# Nanobody variants against a four helix bundle protein

Target, a four helix bundle protein: MSSNFKDNFSKRVYDYAVNIINFTKKLPNDPNTQILARQLLRSGTSVTANITEAQAASSKKDYINFYLHALKSANETKLWLNLLKDTLDRFPVGVESIIDETIEISKILGASVITMKKSLQK

Starting nanobody (numbered sequentially, not by an antibody scheme): QLQLVESGGGLVQAGGSLRLSCTASGSNYLMGWFRQGPGKEREFVAYIAGGDDPTYYADSVKGRFTISRDNAKNTLYLQMNSLKSEDTAVYYCAAISAADEGKEVWGKGTRVTVSS

Predicted complex (target, then binder):
């Protein structure tokens, strides 16, 4: 188990990206579903990529911007997951769990961005 | 500088309850609790973000522990119910400074002992 916030959150978003990848592998191969699957894969893994890049940010403004991009990607991922949930004939294994985790991550990112922006204004 | 002071630790019987407090003296956007049991590495317990207060819990405490904060007092709480002997640890309050781009700040810890 992780011993600090940075490592704990990094592991959580890494595991999230892995779960997104594995979920897309289970999706049907029809053309419409595969278009949504590609969008889901891009947006879902972008959450993790932006949090990773934030750790190497060169300024407070860049750090906040990476978190903002991660938040935008999380909100986009919610859309793709709900569209897949609402259009597939069979309940995809794990979709509810991934939606719930996407929501929780977006709340953390949103709260973080708001607080960091307030600190920047001072 | 952001500083954290924990309180509320003590000796409690298994199955009992205890509430920990942590007062912060600075701006932060993430607060939480970690713990270190005898002979073990420090481990995550729970955290809470600002804003609409999203929370996250370690699996070992989910359903038994509740994290909350009082923004007016800049104080973090951990309500610990249904305590088990494996919950025995020094509990550390931690926060991420809003002023120092993710710098983690730690309290000195408060000891919780759960007896049979």

None of these binders was made or tested, and all structures and binding outcomes were predicted.

## Design 1: Y47R/G50V

With Y47R/G50V present, the predicted hold on the target loosened relative to the starting nanobody, the first template (the best design so far). Binder Tyr47 had packed against target Phe5 and Ile108 and hydrogen-bonded to Arg12, while binder Gly50 grazed target Ala111. The variant could not be placed reliably. An arginine might repel target Arg12, but its effect was not separated from the valine's.

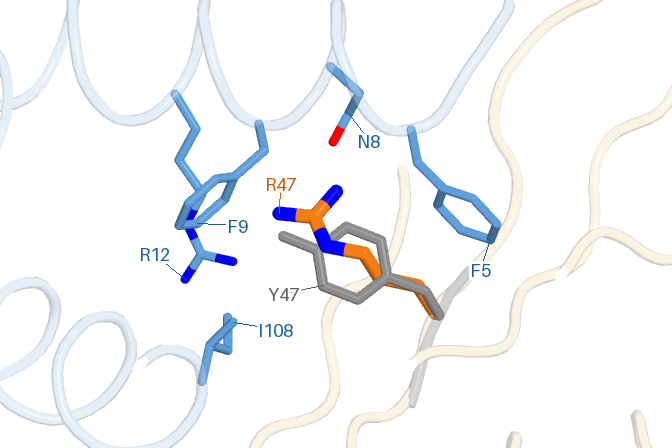
Y47R overlaid on the template's pose near target Phe5, Arg12 and Ile108, with the old side chain gray, the new one orange and target residues blue. The close-ups each come from a single predicted structure, whose polar contacts are dashed; the discussion ignores those that don't recur across predictions.

## Design 2: A49W/A94M

In the A49W/A94M variant, predicted recognition of the target was poorer. Binder Ala49 had made marginal contact with target Ala111, and binder Ala94 had rested against target Phe5. No dependable binding mode emerged, suggesting that one or both sites lacked room for a larger side chain.

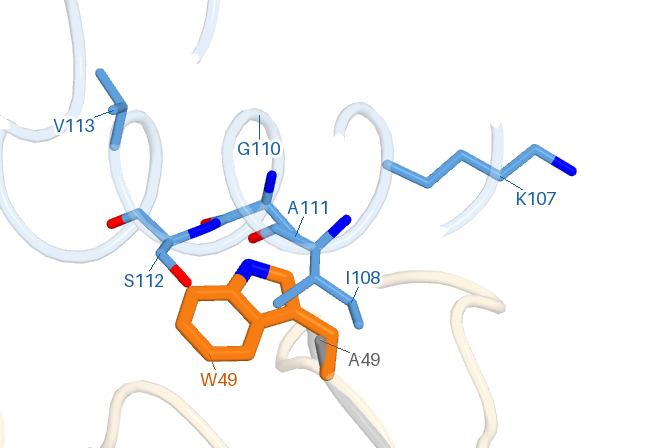
A49W overlaid on the template's pose near target Ile108, Ala111 and Ser112.

## Design 3: M31I/G32I

When M31I/G32I was introduced into the template, predicted binding declined. Binder Met31 and Gly32 had only brushed target Phe5, and the variant's placement was uncertain. A branched side chain replacing glycine may have crowded that ring or strained the binder's backbone.

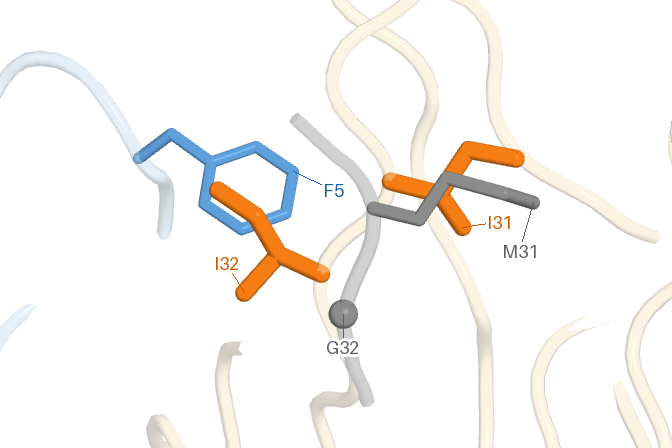
M31I/G32I overlaid on the template's pose beside target Phe5.

## Design 4: I96L/A99S

The I96L/A99S variant was predicted to engage the target far more strongly than the template did, and it became the new template. Binder Ile96 had packed against target Phe5, whereas Leu96 reached both Phe5 and Lys6. Binder Ser99 kept the backbone hydrogen bond that Ala99 had made to target Lys60.

Elsewhere, binder Tyr29 gained packing against target Tyr63 and Tyr67, and binder Ala49 against target Ile108, while binder Phe44 lost a backbone hydrogen bond with target Ser2. Leucine branches farther from the backbone than isoleucine and may have fitted this surface better, although neither substitution was tried alone.

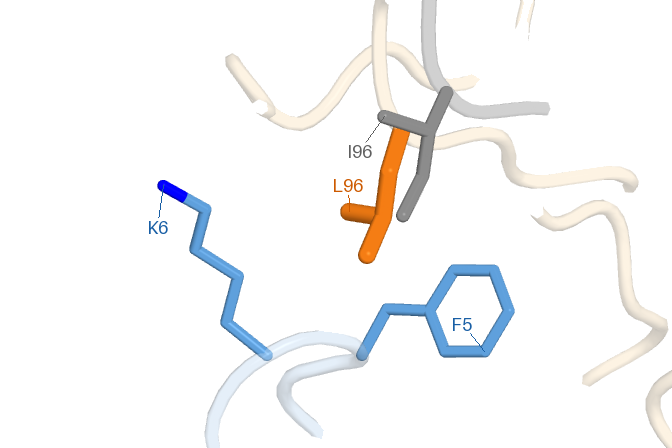
I96L beside target Phe5 and Lys6.

## Design 5: E101F

With E101F present, the modelled hold on the target stayed about the same, and the template was kept. Binder Glu101 had packed against target Ser59, Lys60 and Tyr63 and hydrogen-bonded to Lys6 and the Lys60 backbone. Phe101 retained only the packing with Ser59 and Lys60. Binder Glu104 gained packing against target Lys6, while binder Tyr29 stopped packing against target Tyr63. Nonpolar contact may have offset the missing hydrogen bonds.

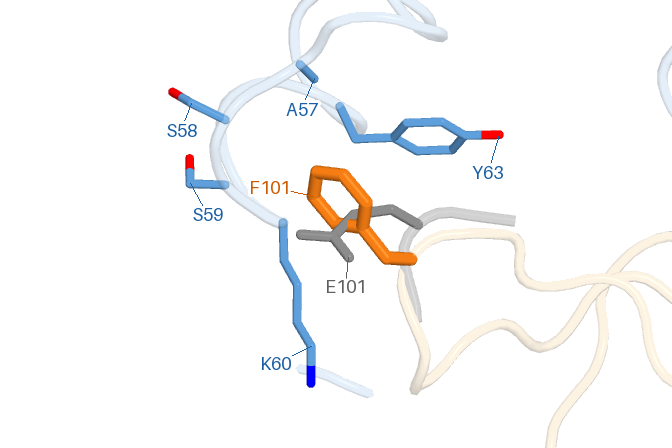
E101F beside target Ser59, Lys60 and Tyr63.

## Design 6: P54D

In the P54D variant, computed recognition of the target was far poorer. Binder Pro54 had lain against target Lys107 and Ile108, and the aspartate variant had no reliable pose. A carboxylate probably suited this nonpolar contact poorly, and the loop also lost proline's rigidity.

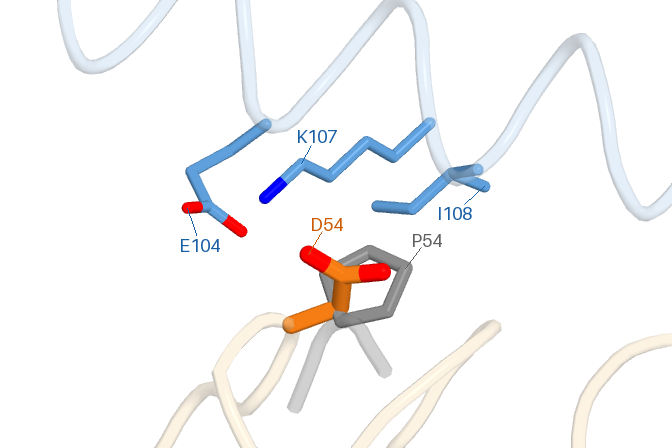
P54D beside target Glu104, Lys107 and Ile108.

## Design 7: D100R

When D100R was introduced into the template, predicted binding fell sharply. Binder Asp100 had made no persistent target contact, and the variant could not be positioned with confidence, so contacts did not explain the loss. Reversing the charge near target Lys60 was one possible cause.

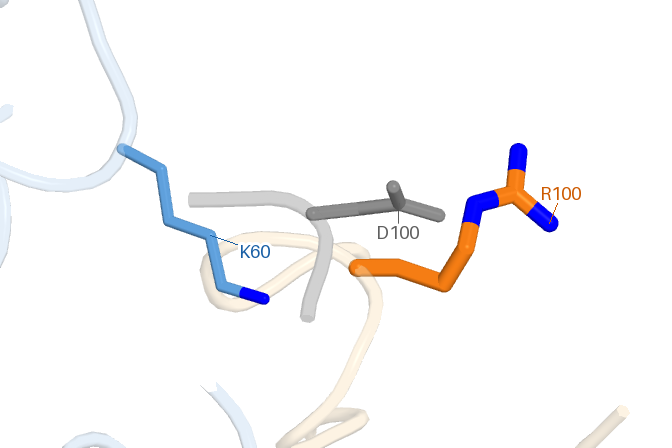
D100R near target Lys60.

## Design 8: G32S/D100Y

The G32S/D100Y variant was predicted to engage the target far less strongly than the template did. Binder Gly32 had skimmed target Phe5, and binder Asp100 had lacked a regular partner. No trustworthy complex emerged. Added bulk at position 32, lost charge at position 100, or both could have been responsible.

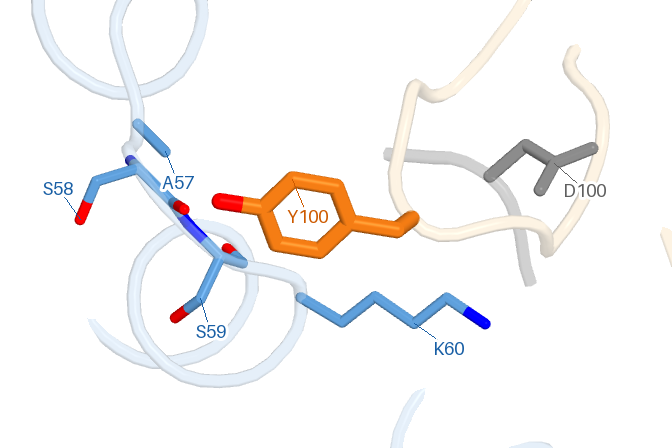
D100Y overlaid on the template's pose near target Ser58, Ser59 and Lys60.

## Design 9: D100S

With D100S present, the predicted hold on the target loosened. Neither Asp100 nor Ser100 of the binder touched the target consistently. However, binder Tyr29 lost packing against target Tyr63 and Tyr67, and binder Ala98 against target Met116, although binder Glu43 picked up target Met1. The aspartate may have acted indirectly, by shaping its loop or through attraction to target Lys60.

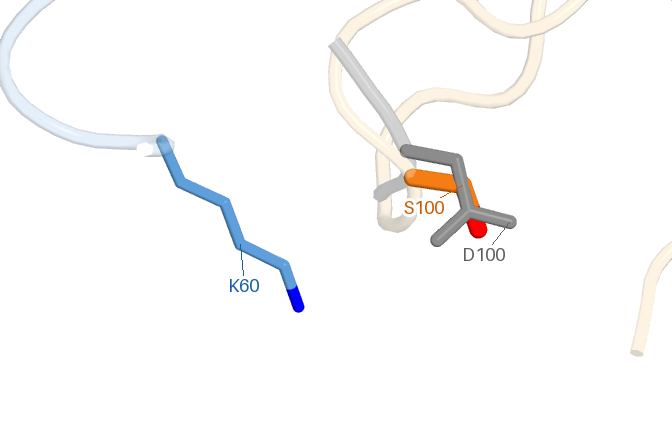
D100S near target Lys60.

## Design 10: G32W/L96F

In the G32W/L96F variant, predicted recognition was much poorer. Binder Gly32 had been at the fringe of target Phe5, and binder Leu96 had packed against target Phe5 and Lys6. The variant's pose was unresolved. Two added aromatic rings plausibly overfilled the space around Phe5.

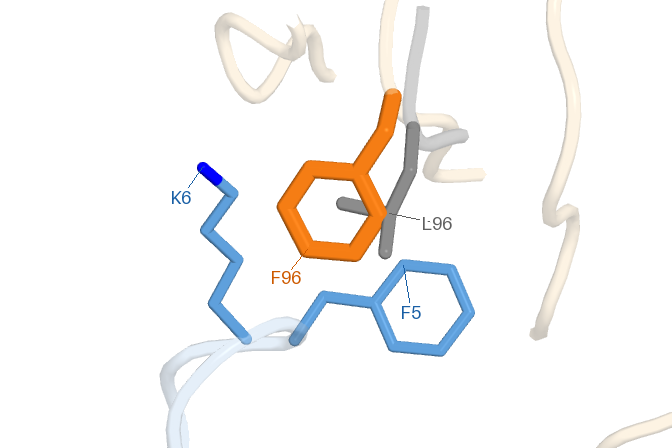
L96F overlaid on the template's pose beside target Phe5 and Lys6.

## Design 11: A49L/A94M

When A49L/A94M was introduced into the template, computed binding declined steeply. Binder Ala49 and Ala94 had sat against target Ile108 and Phe5, respectively, and no convincing pose was found once they were enlarged. Crowding was a likely cause, but A94M was shared with design 2 and could have accounted for both losses.

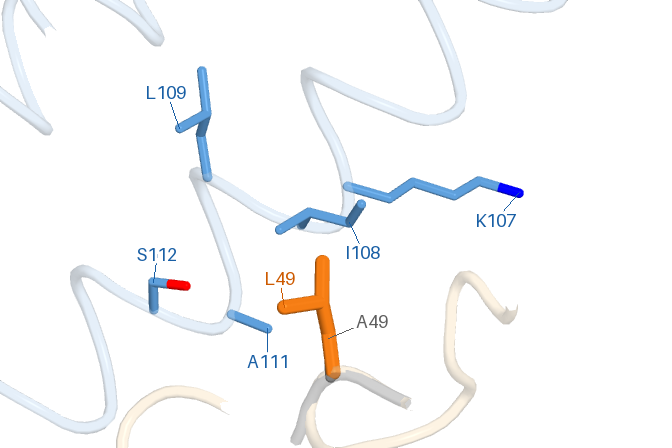
A49L overlaid on the template's pose near target Ile108, Ala111 and Ser112.

## Design 12: Y29I/E101F

The Y29I/E101F variant was predicted to engage the target about as strongly as the template, which was kept. Binder Tyr29 had hydrogen-bonded to target Tyr63 and packed against Tyr63, Tyr67, Ser112, Thr115 and Met116. Ile29 reached only Ser112 and Thr115.

Binder Phe101 preserved packing with target Ser59, Lys60 and Tyr63 but lacked the glutamate's hydrogen bonds. Binder Leu96 also lost target Lys6, and binder Ala98 lost target Met116. The even outcome suggested that the tyrosine's many contacts brought little net benefit.

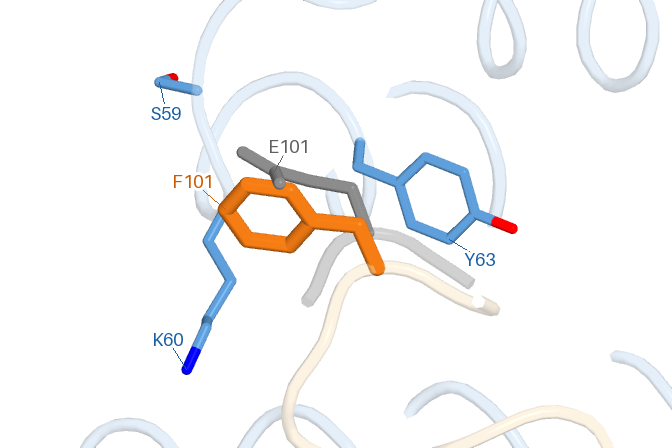
E101F with target Ser59, Lys60 and Tyr63.

## Design 13: P54V/A95M

With P54V/A95M present, the modelled hold on the target weakened. Binder Val54 met target Lys107 and Ile108 as Pro54 had, and binder Met95, like Ala95, scarcely reached target Phe5. These unchanged contacts did not explain the decline, which might have reflected altered loop shape or packing within the binder.

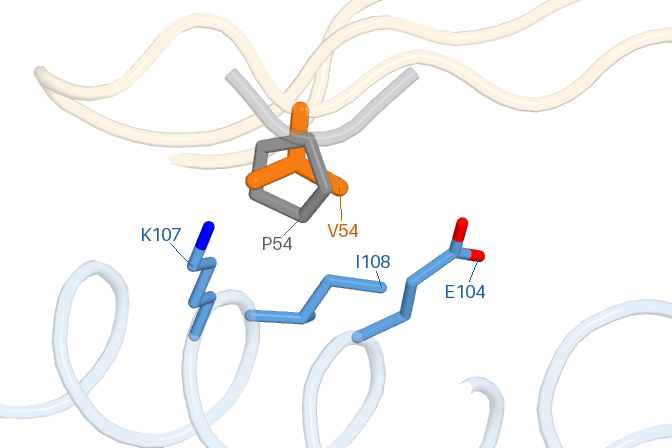
P54V beside target Glu104, Lys107 and Ile108.

## Design 14: N28T

In the N28T variant, predicted recognition of the target was better, and this design became the template. Binder residue 28 only grazed target Thr115, whether as asparagine or threonine, but neighboring binder Tyr29 gained a hydrogen bond to target Tyr67. The branched threonine may have helped indirectly by settling the loop's conformation.

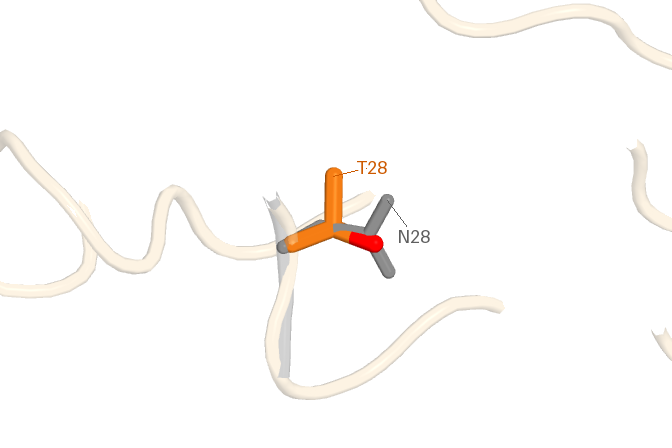
N28T, with no target residue near enough to be drawn.

## Design 15: P54L

When P54L was introduced into the template, predicted binding dropped sharply. Binder Leu54 kept proline's packing partners, target Lys107 and Ile108, while binder Glu101 lost a hydrogen bond to the backbone of target Ser59. That hardly accounted for so large a drop. Since the aspartate and valine variants also fared worse, proline's compact ring and constrained backbone probably mattered more than hydrophobicity alone.

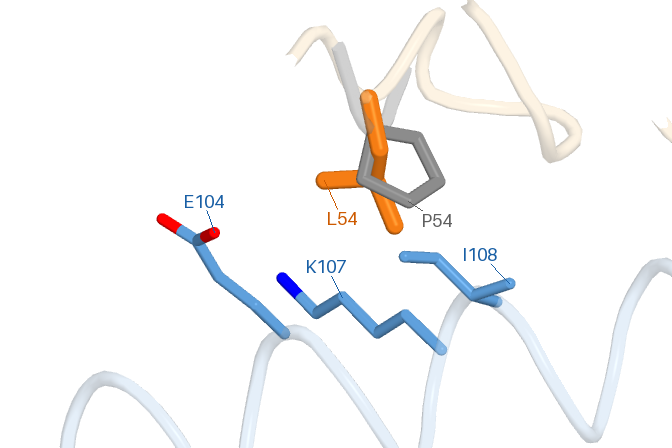
P54L beside target Glu104, Lys107 and Ile108.

## Design 16: A94Y/G102Y

The A94Y/G102Y variant was predicted to engage the target much more weakly than the template did. In this template, binder Ala94 lightly touched target Phe5, and the backbone of binder Gly102 hydrogen-bonded to target Lys6. The variant had no well-defined placement. Tyrosine may have been too large at either site, or the loop may have needed glycine's flexibility.

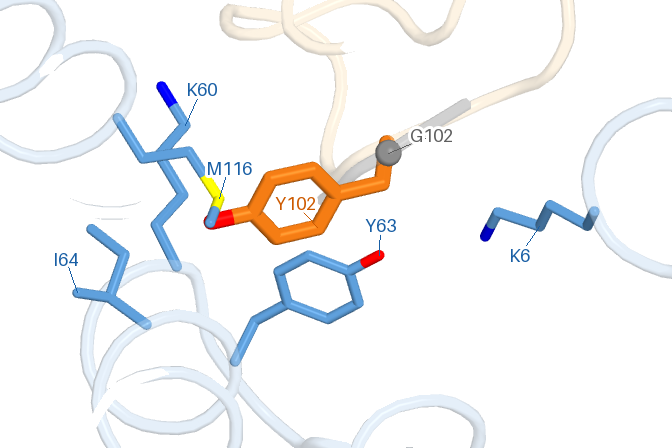
G102Y overlaid on the template's pose near target Lys6, Lys60 and Tyr63.

## Design 17: Y29L/L30I

With Y29L/L30I present, the computed hold on the target loosened. Binder Leu29 retained target Ser112, Thr115 and Met116 but gave up the tyrosine's packing and hydrogen bonds with Tyr63 and Tyr67. Binder Ile30 kept Leu30's contacts with target Phe5 and Phe9 and added Ile108. Binder Ala98 lost target Met116, and binder Glu101 lost its backbone hydrogen bond to target Lys6.

Because design 12 had tolerated losing the tyrosine, the shape of Leu29 or Ile30 seemed a likelier cause than the missing ring.

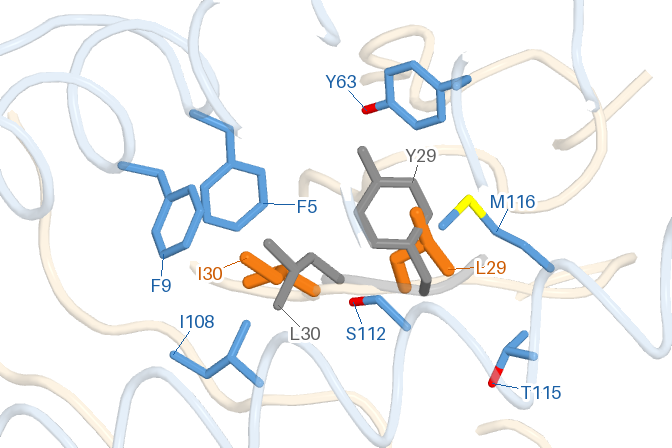
Y29L/L30I among target Phe5, Phe9, Tyr63, Ile108, Ser112 and Met116.

## Design 18: Y29T/E104D

In the Y29T/E104D variant, predicted recognition was better, and both substitutions were carried forward. Binder Thr29 packed against only target Ser112 and Met116, dropping the tyrosine's contacts with Tyr63, Tyr67 and Thr115. Binder Asp104, like the glutamate before it, packed against target Asn4 and Phe5 and hydrogen-bonded to the backbone of Phe5 and Lys6. Binder Phe34 gained target Asn8, while binder Glu101 lost its bond to the backbone of target Ser59.

The shorter aspartate may have made the same bonds with less flexibility to give up, but the contacts did not clearly explain the gain, and neither substitution was isolated.

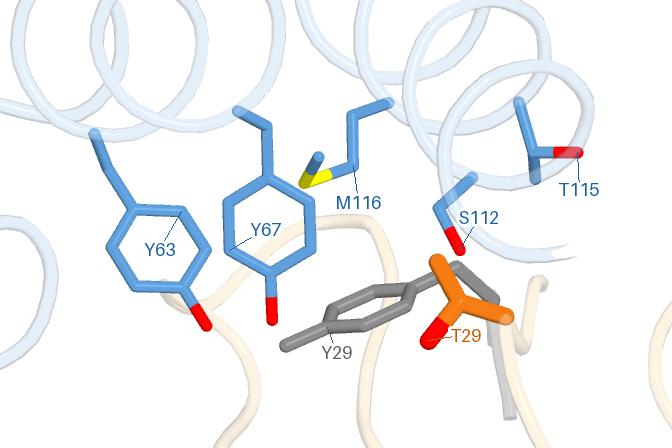
Y29T near target Tyr63, Tyr67, Ser112, Thr115 and Met116.

## The best design and what the target favored

Design 18 was the best overall. It carried N28T/Y29T/I96L/A99S/E104D, had a confidently modelled interface, and was predicted to bind far better than the starting nanobody.

Final sequence: QLQLVESGGGLVQAGGSLRLSCTASGSTTLMGWFRQGPGKEREFVAYIAGGDDPTYYADSVKGRFTISRDNAKNTLYLQMNSLKSEDTAVYYCAALSASDEGKDVWGKGTRVTVSS

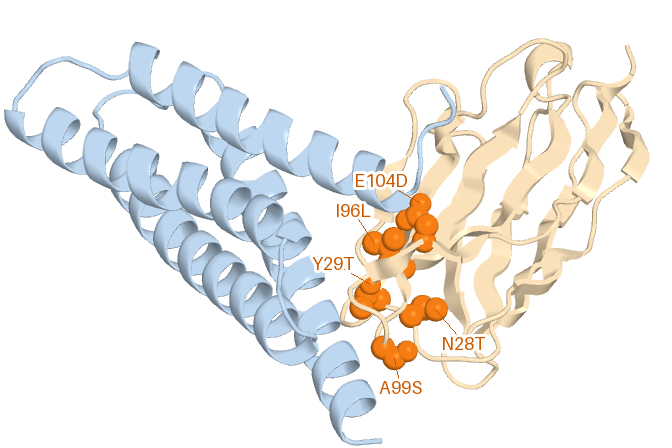
The whole final complex, with the target pale blue, the binder pale orange and side chains that differ from the start as orange spheres.

The predictions favored a close-fitting nonpolar pocket around target Phe5, formed by binder Leu30, Phe34, Tyr47, Ala94 and Leu96. Polar contacts bordered it: an acidic side chain at binder position 104 bonded to the backbone of target Phe5 and Lys6, binder Arg42 to the backbone of target Ser3, and binder Tyr47 to target Arg12. The aromatic binder residues Phe44, Tyr56 and Trp106 lay against target Asn8, Arg12 and Asn4, respectively.

Along the target helix spanning Lys107 to Met116, the predictions favored proline at binder position 54 and threonine at 28, with alanine retained at 49 and no need for a large ring at 29. Near target Lys60, they favored binder Asp100 despite its lack of direct contact. Binder position 99 bonded through its backbone, and 101 accepted either glutamate or phenylalanine.

The predictions argued against replacing binder Pro54 or Asp100. They also disfavored every design that enlarged binder Gly32, Ala49, Gly50, Ala94, Ala95 or Gly102, although those substitutions were only tried in pairs. Overall, they favored modest changes of shape over added bulk.